A lone tryptophan sits among the loops that make up most of this site on an N-acetylmuramoyl-L-alanine amidase from Bacteroidales, surrounded by prolines, leucines and charged residues. The binder is an antibody Fv, numbered sequentially along each chain. All structures and binding effects here are computed, not measured.

Target sequence: MRAFSFFAAFVFAYMASANPPLVIDYTSRVHLGYHAKPSRNVDIIVIHSTRCLDGDPYDVKCAIEVFQHYKVASHYMIDRQGNIYRLVAEKDIAYQAGRSVLPQNGRKMLNGSSIGIELLNSPTDPPTELQYKALAELVKDIKSRYPIKYIVGHNDIAPKRKTDPWLFDWQKFNSLIK

Starting design: VH: QVQLTESGPGLVAPSQSLSITCTVSGFSLTSYAVHWVRQPPGKGLEWLVVILSDGTTYYNSALKSRLSISKDNSKSQVFLKMNSLQTDDTAMYYCARDGNDFYWGQGTTLTVSS VL: DIELTQSPATLSVTPGDSVSLSCRASQSVDDLLHWYQQKSHESPRLLIKYISISVSGIPSRFSGSGSGTDFTLSINSVETEDFGMYFCQQQVTAKSTFGGGTKLEIK

The predicted pose of the binder on its target:
């Protein structure tokens, strides 16, 4: 990051936010489903799990290539070491929720109003402590910029289709973002 | 060069207990889960139990009262115990590393016979 | 535990026939559904992983499809070496259960 850290600290202090997490920007390298927007209203965060389908399941480039092949997306991916990658700009719509319904109120078409975050993990390998920390920091930063009302798993909004996030400890996560 | 090798007693009397060891190489038990699966002669595969990298365990619900799994990370060994053996516990017993797909051991035969 | 129900239990065919084997899950298994072949007196052999990805060295006549809870293994133009048992497996939970199998036999 080529940030003027001193200047950035003044800006973030005015917004009552802690230091934003370090994010590795891959938006110029990923050409996944988007609808470019000048802005949009976001009130949902959807948490996902994914992995590469061959070789090292946690290879970040491979996991992104899987998204490219299946023409799906998410805004962020968090690797096993807690590094955060931005894949789609937050203002743009990522095709990450699919056919889905918000259980709290029956709302559909959730891609348009949500930010998707992918954890690299598996059904037998829970997110790491570094991943929980990075996720919590990222979610707090997103909440400082958007009026987030719902934080849900992909399986919560598409229970007949999806099972992720795998082995996700909601109690631990909720305590970290308090 | 991932490898899993099962070793067990071969023949056991009914009502006795089974103890089978899976010795692994080419990967760490702190990084991968290991499963046990059995196959009775002429029948299908039956998943038994898994131990995760962090030591968490999940059991086949129908067999849970008779099964236990443990491991020794430093010795690269996973241990299966099964109590109250009956003749229908006769099977090939496999251990397998989890991952994108299972990486199987070659299996060891258990015969439960009076 | 997630149950996988395979049908039919037995499928009798002549070499050259094309067939479809069904696997149905008691709940969603996402895309974490695999197919194995097992010939008599042999260990299981992985054919298809993640619904439709062929394992290296598997003949192109084998293909997989499906989503959610309903999955199909297709064999186009069955060859004599294809006779044996076929199993589906789910990996969506830590309890990686198997289907009961379909026996493919010569008519």
């Amino acid at each position: 990051m080529r940030a003027f850290s001193f200047f950035a600290a003044f800006v973030f202090a005015y917004m009552a936010s802690a230091n934003p997490p370090l994010v590795i920007d891959y938006t110029s390298r990923v050409h996944l489903g988007y609808h470019a927007k000048p802005s949009r209203n976001v009130d949902i965060i959807v948490i996902h799990s994914t992995r590469c389908l061959d070789g090292d399941p946690y290879d970040v480039k491979c996991a992104i290539e899987v998204f490219q092949h299946y023409k799906v997306a998410s805004h962020y991916m968090i690797d096993r070491q807690g590094n955060i990658y931005r894949l789609v700009a937050e203002k743009d719509i990522a095709y990450q929720a699919g056919r889905s319904v918000l259980p709290q109120n029956g709302r559909k078409m959730l891609n348009g109003s949500s930010i998707g975050i992918e954890l690299l993990n598996s059904p037998t390998d829970p997110p790491t402590e570094l991943q929980y920390k990075a996720l919590a920091e990222l979610v707090k930063d997103i909440k400082s910029r958007y009026p987030i009302k719902y934080i849900v798993g992909h399986n919560d909004i598409a229970p007949k289709r999806k099972t992720d996030p795998w082995l996700f400890d909601w109690q631990k996560f909720n305590s970290l973002i308090k | 060069q991932v490898q899993l090798t099962e070793s067990g007693p071969g023949l056991v009397a009914p009502s006795q207990s089974l103890s089978i060891t899976c010795t692994v190489s080419g990967f760490s038990l702190t990084s991968y889960a290991v499963h046990w699966v059995r196959q009775p002669p002429g029948k299908g595969l039956e998943w038994l139990v898994v131990i995760l990298s962090d030591g968490t365990t999940y059991y086949n619900s129908a067999l849970k009262s008779r099964l236990s799994i443990s491991k020794d990370n430093s010795k690269s060994q996973v241990f299966l115990k099964m109590n109250s053996l009956q003749t229908d516990d006769t099977a090939m017993y496999y251990c397998a590393r989890d991952g994108n797909d299972f990486y199987w051991g070659q299996g060891t035969t258990l015969t439960v016979s009076s | 535990d997630i149950e996988l129900t395979q049908s039919p239990a037995t499928l009798s065919v002549t070499p050259g026939d094309s067939v479809s084997l069904s696997c149905r899950a008691s709940q969603s298994v996402d895309d974490l559904l695999h197919w194995y072949q097992q010939k008599s007196h042999e260990s299981p052999r992985l054919l298809i992983k993640y619904i439709s990805i062929s394992v290296s060295g598997i003949p192109s006549r084998f293909s997989g499809s499906g989503s959610g809870t309903d999955f199909t293994l297709s064999i186009n133009s069955v060859e004599t070496e294809d006779f044996g048992m076929y199993f589906c497996q789910q990996q969506v939970t830590a309890k990686s259960t198997f289907g009961g199998g379909t026996k493919l036999e010569i008519k």

## Light-chain Ile53Asp

With light-chain Ile53Asp, the mutant is predicted to bind far worse than the starting design. This CDR-L2 isoleucine rests against target Leu53, whereas the aspartate mutant has no reliable pose. A charge beside leucine is plausibly costly, though there are no new contacts to confirm it. Isoleucine stays.

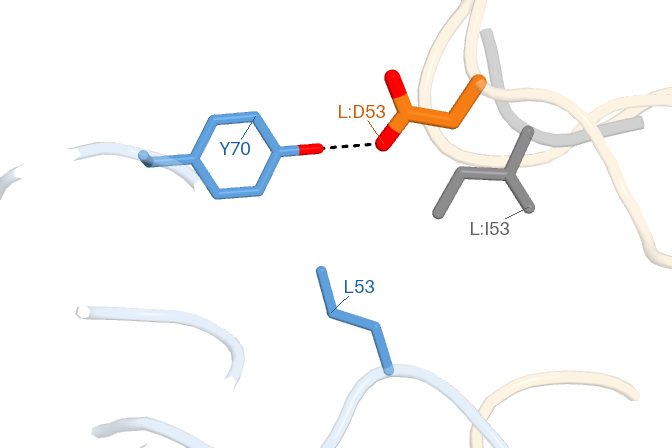
Light-chain Ile53Asp, with the old side chain gray, the new one orange, and target Leu53 and Tyr70 blue. The close-ups each come from a single predicted structure, whose polar contacts are dashed; the text counts only contacts that most of the models share.

## Light-chain Ala94Pro

With light-chain Ala94Pro, computed binding goes up. The CDR-L3 alanine only grazes target Pro123 and Thr124, while proline settles against target Leu167. The nonpolar contact may help, as may a stiffer loop. This mutant becomes the running best.

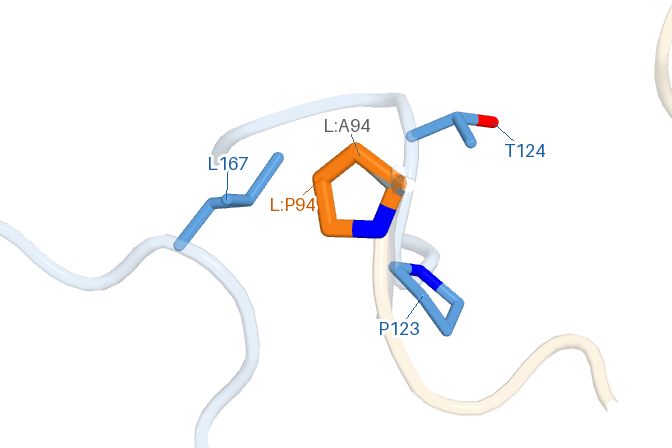
Light-chain Ala94Pro with target Pro123, Thr124 and Leu167.

## Light-chain Leu32Phe

Light-chain Leu32Phe is computed to be unfavorable against the running best. The CDR-L1 leucine lies against the rings of target Pro123 and Trp166. Phenylalanine keeps the proline but trades the tryptophan for target Arg51, and light-chain Asp30 loses its packing against target Lys162. The bulkier side chain may fit less comfortably, and leucine stays.

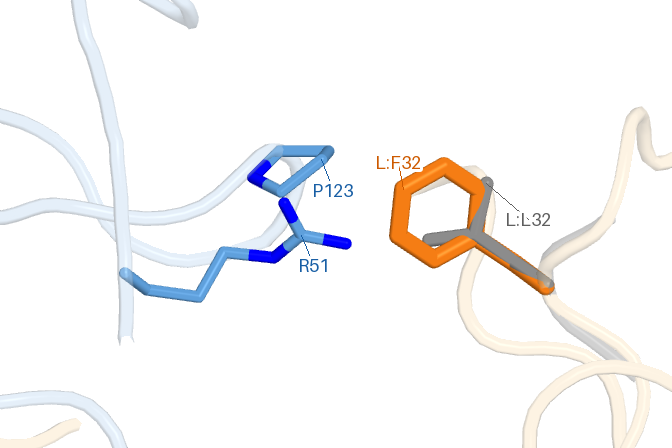
Light-chain Leu32Phe with target Arg51 and Pro123, the old binder overlaid on the new pose.

## Heavy-chain Ser31Asn + light-chain Ile53Leu

The predicted effect of heavy-chain Ser31Asn + light-chain Ile53Leu is negative. In CDR-H1, asparagine brushes target Asp125 where serine has no lasting contact, and heavy-chain Ser53 gains a hydrogen bond to that aspartate. In CDR-L2, leucine presses against target Leu53, whereas the running best's isoleucine only skims it and target Tyr70. These closer contacts do not explain the decline, and neither change can be blamed alone. Both are dropped.

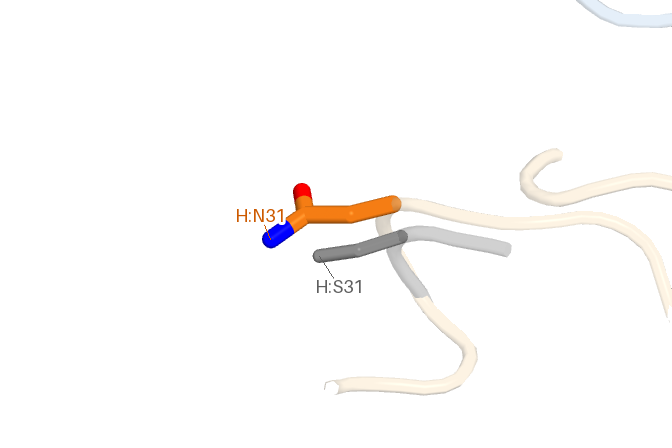
Heavy-chain Ser31Asn, with no target residue near enough to draw.

## Light-chain Asp31Asn

The light-chain Asp31Asn mutant is predicted to bind better. Neither side chain holds a target contact at this CDR-L1 position, although the backbone of heavy-chain Gly99 gains a hydrogen bond to target Arg51. Removing a negative charge might ease repulsion, since neighboring light-chain Asp30 lies near target Asp164. The change is carried forward.

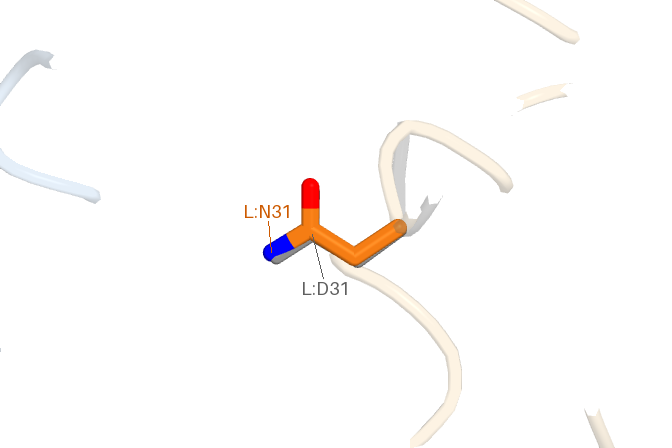
Light-chain Asp31Asn, with no target residue within drawing distance.

## Light-chain Gln91Thr + Val92Ala

Light-chain Gln91Thr + Val92Ala is computed to be favorable. In CDR-L3, glutamine hydrogen-bonds to target Arg51 and valine leans on target Thr163. Their smaller replacements make only glancing contact: threonine with target Arg51 and Pro123, alanine with target Pro123, Thr163 and Trp166. The bond from heavy-chain Gly99 to target Arg51 also disappears. The contacts do not account for the gain, which belongs to the pair as a whole. Both changes join the running best.

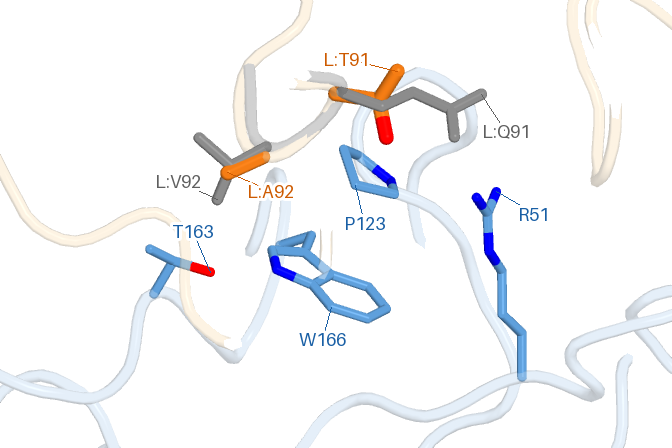
Light-chain Gln91Thr + Val92Ala with target Arg51, Pro123, Thr163 and Trp166.

## Light-chain Leu32Phe on the new background

When light-chain Leu32Phe is made in the updated running best, computed binding goes down. Here both leucine and phenylalanine sit against target Pro123 and Trp166, so losing the tryptophan contact cannot be the general explanation. A subtler mismatch of shape is possible. Leucine is retained.

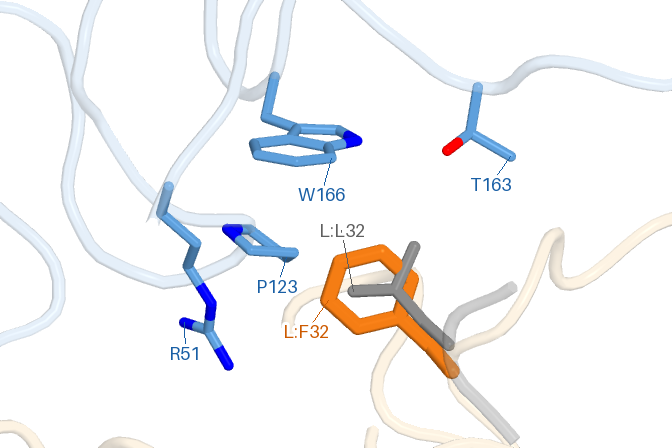
Light-chain Leu32Phe with target Arg51, Pro123, Thr163 and Trp166.

## Heavy-chain Phe102Trp + light-chain Leu32Phe

The predicted effect of heavy-chain Phe102Trp + light-chain Leu32Phe is about neutral. Neither aromatic residue at the CDR-H3 position steadily engages the target. The light-chain phenylalanine keeps leucine's partners, target Pro123 and Trp166, and adds target Arg51. Comparison with the previous mutant suggests that the heavy-chain change offsets the phenylalanine's cost, perhaps indirectly. Neither is kept.

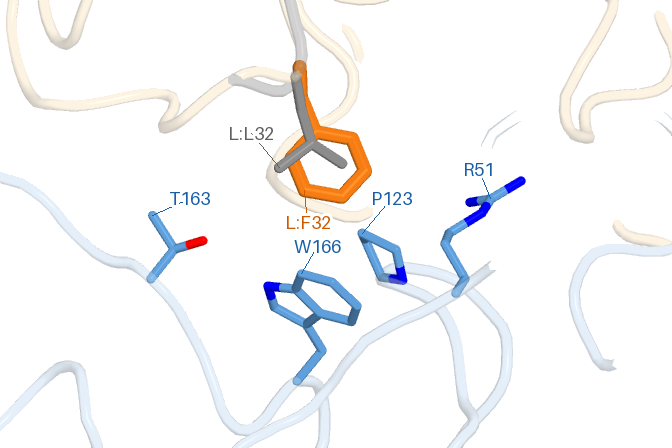
Light-chain Leu32Phe in the double mutant, with target Arg51, Pro123, Thr163 and Trp166.

## Heavy-chain Asp98Tyr

With heavy-chain Asp98Tyr, computed binding goes down sharply. The CDR-H3 aspartate fits against target Thr124 and hydrogen-bonds to it, while tyrosine finds no stable contact. A short carboxylate is a good acceptor for threonine, and a long aromatic side chain probably cannot reproduce that geometry. Light-chain Pro94 regains contact with target Leu167, which does not compensate. Aspartate stays.

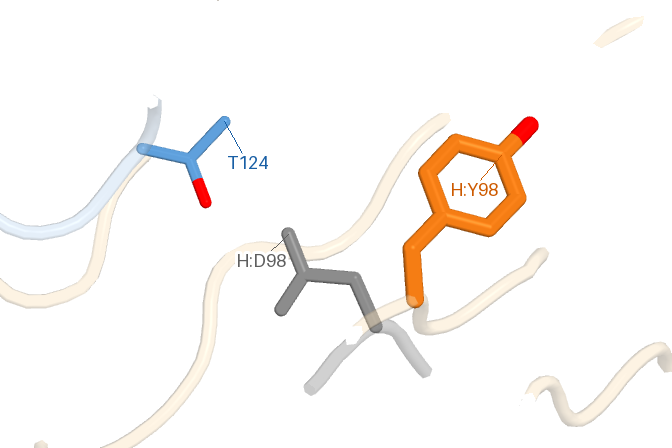
Heavy-chain Asp98Tyr with target Thr124.

## Heavy-chain Asp54Asn

The heavy-chain Asp54Asn mutant is predicted to bind about as well as the running best. Either residue at this CDR-H2 position merely brushes target Pro126, so the charge seems to matter little. The change is not adopted.

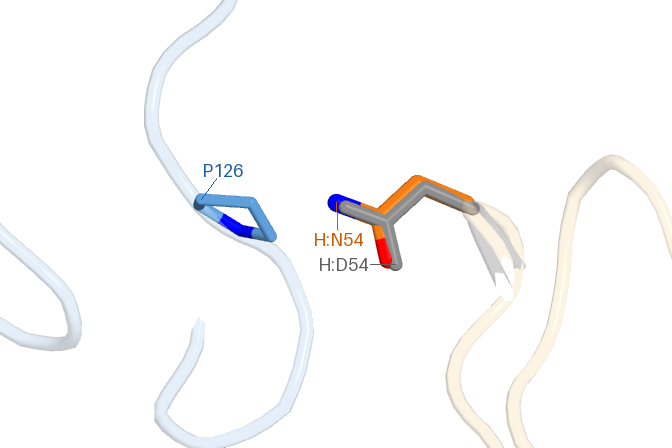
Heavy-chain Asp54Asn with target Pro126.

## Heavy-chain Leu52Ala

Heavy-chain Leu52Ala has a negative predicted effect. The CDR-H2 leucine covers target Thr124, which alanine scarcely reaches. Heavy-chain Ala33 now meets that threonine, heavy-chain Ser53 hydrogen-bonds to target Asp125, and heavy-chain Asp54 closes against target Pro126. These additions apparently cannot replace leucine's nonpolar bulk, and the running best stands.

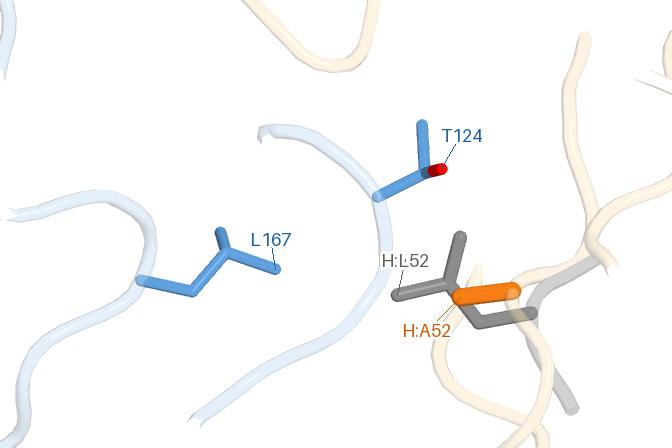
Heavy-chain Leu52Ala with target Thr124 and Leu167.

## Heavy-chain Ser53Ala

Heavy-chain Ser53Ala leaves computed binding essentially unchanged. The CDR-H2 serine makes faint contact with target Asp125 and alanine makes none that lasts, suggesting that the hydroxyl contributes little. Serine is retained.

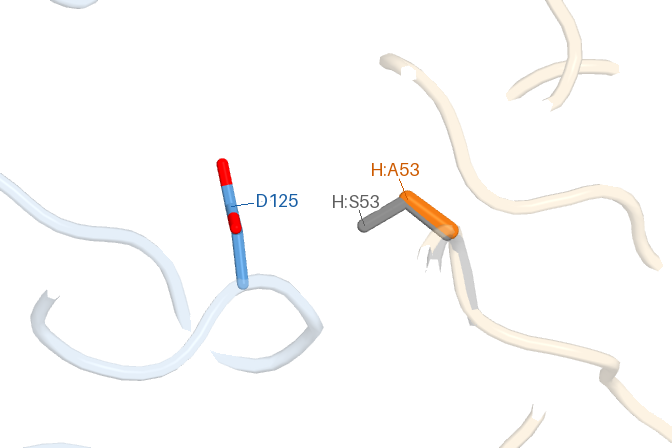
Heavy-chain Ser53Ala with target Asp125.

## Light-chain Tyr50Met

The light-chain Tyr50Met mutant is predicted to bind worse. The CDR-L2 tyrosine hydrogen-bonds to target Arg51 and lies against both it and target Leu53. Methionine keeps only the leucine contact.

Nearby, heavy-chain Asn100 lets go of target Asp54 and the Gly55 backbone, bonding to the target Leu53 backbone instead, and light-chain Leu32 loses its packing against target Pro123. The tyrosine's ring and hydroxyl probably hold the arginine and help position these neighbors. The change is dropped.

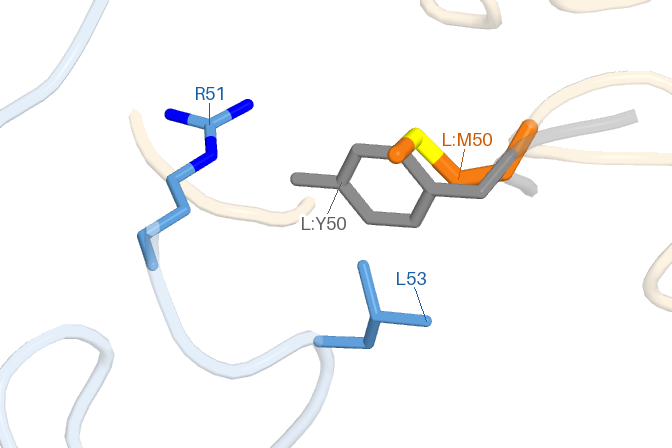
Light-chain Tyr50Met with target Arg51 and Leu53.

## Heavy-chain Asp54Asn + light-chain Leu32Phe

Heavy-chain Asp54Asn + light-chain Leu32Phe is computed to be unfavorable. The heavy-chain position still grazes target Pro126, and the light-chain position still meets target Pro123 and Trp166. However, light-chain Lys49, in the framework, loses its hydrogen bond to the target Leu53 backbone. Given how each change fares alone, phenylalanine is the likelier cause. Neither is kept.

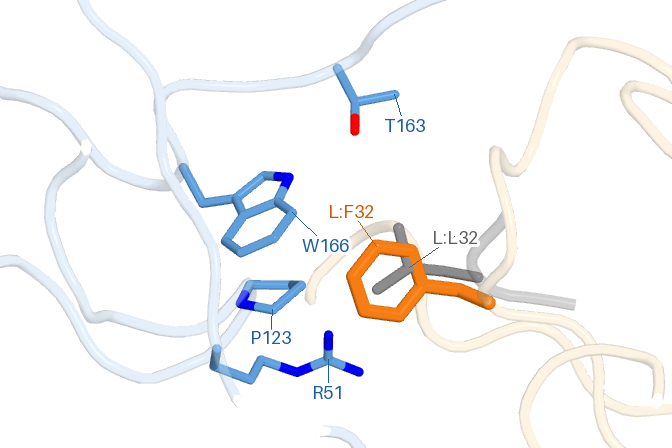
Light-chain Leu32Phe in this pairing, with target Arg51, Pro123, Thr163 and Trp166.

## What the target wants

The best design carries light-chain Asp31Asn + Gln91Thr + Val92Ala + Ala94Pro. It is predicted to bind far better than the start, with a confidently modelled interface.

Final design: VH: QVQLTESGPGLVAPSQSLSITCTVSGFSLTSYAVHWVRQPPGKGLEWLVVILSDGTTYYNSALKSRLSISKDNSKSQVFLKMNSLQTDDTAMYYCARDGNDFYWGQGTTLTVSS VL: DIELTQSPATLSVTPGDSVSLSCRASQSVDNLLHWYQQKSHESPRLLIKYISISVSGIPSRFSGSGSGTDFTLSINSVETEDFGMYFCQQTATPKSTFGGGTKLEIK

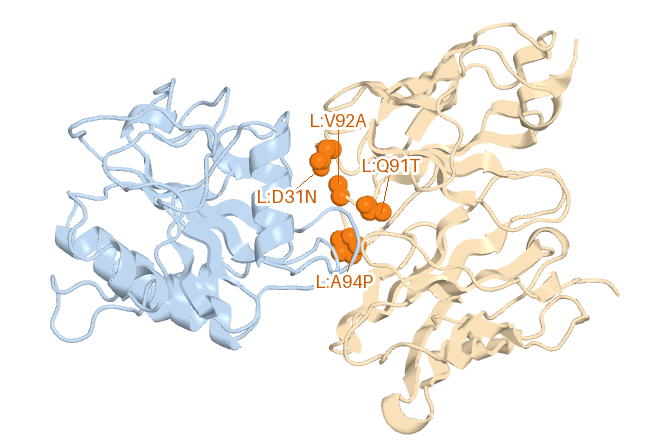
The whole final complex, with the target pale blue, the binder pale orange, and side chains that differ from the start as orange spheres.

At target Thr124, the predictions favor a short hydrogen-bond acceptor, heavy-chain Asp98, alongside a sizeable aliphatic residue, heavy-chain Leu52. At target Arg51 and Leu53, they favor the hydrogen-bonding aromatic light-chain Tyr50 and the nonpolar light-chain Ile53. Against target Pro123 and Trp166, they prefer light-chain Leu32 to phenylalanine.

Polar contacts, untested by any change, complete the modelled interface. Heavy-chain Asn100 bonds to the backbone of target Cys52 and Gly55, and light-chain Ser28 to that of target Arg161. Light-chain Asp30 and Lys49 form salt bridges with target Lys162 and Asp54, respectively.

The predicted gains come from light-chain positions with little steady target contact: neutral Asn31, the smaller Thr91 and Ala92 together, and Pro94. The predictions favor keeping these while avoiding aspartate at light-chain 53, phenylalanine at light-chain 32, methionine at light-chain 50, a bulky ring at heavy-chain 98 and a truncated side chain at heavy-chain 52.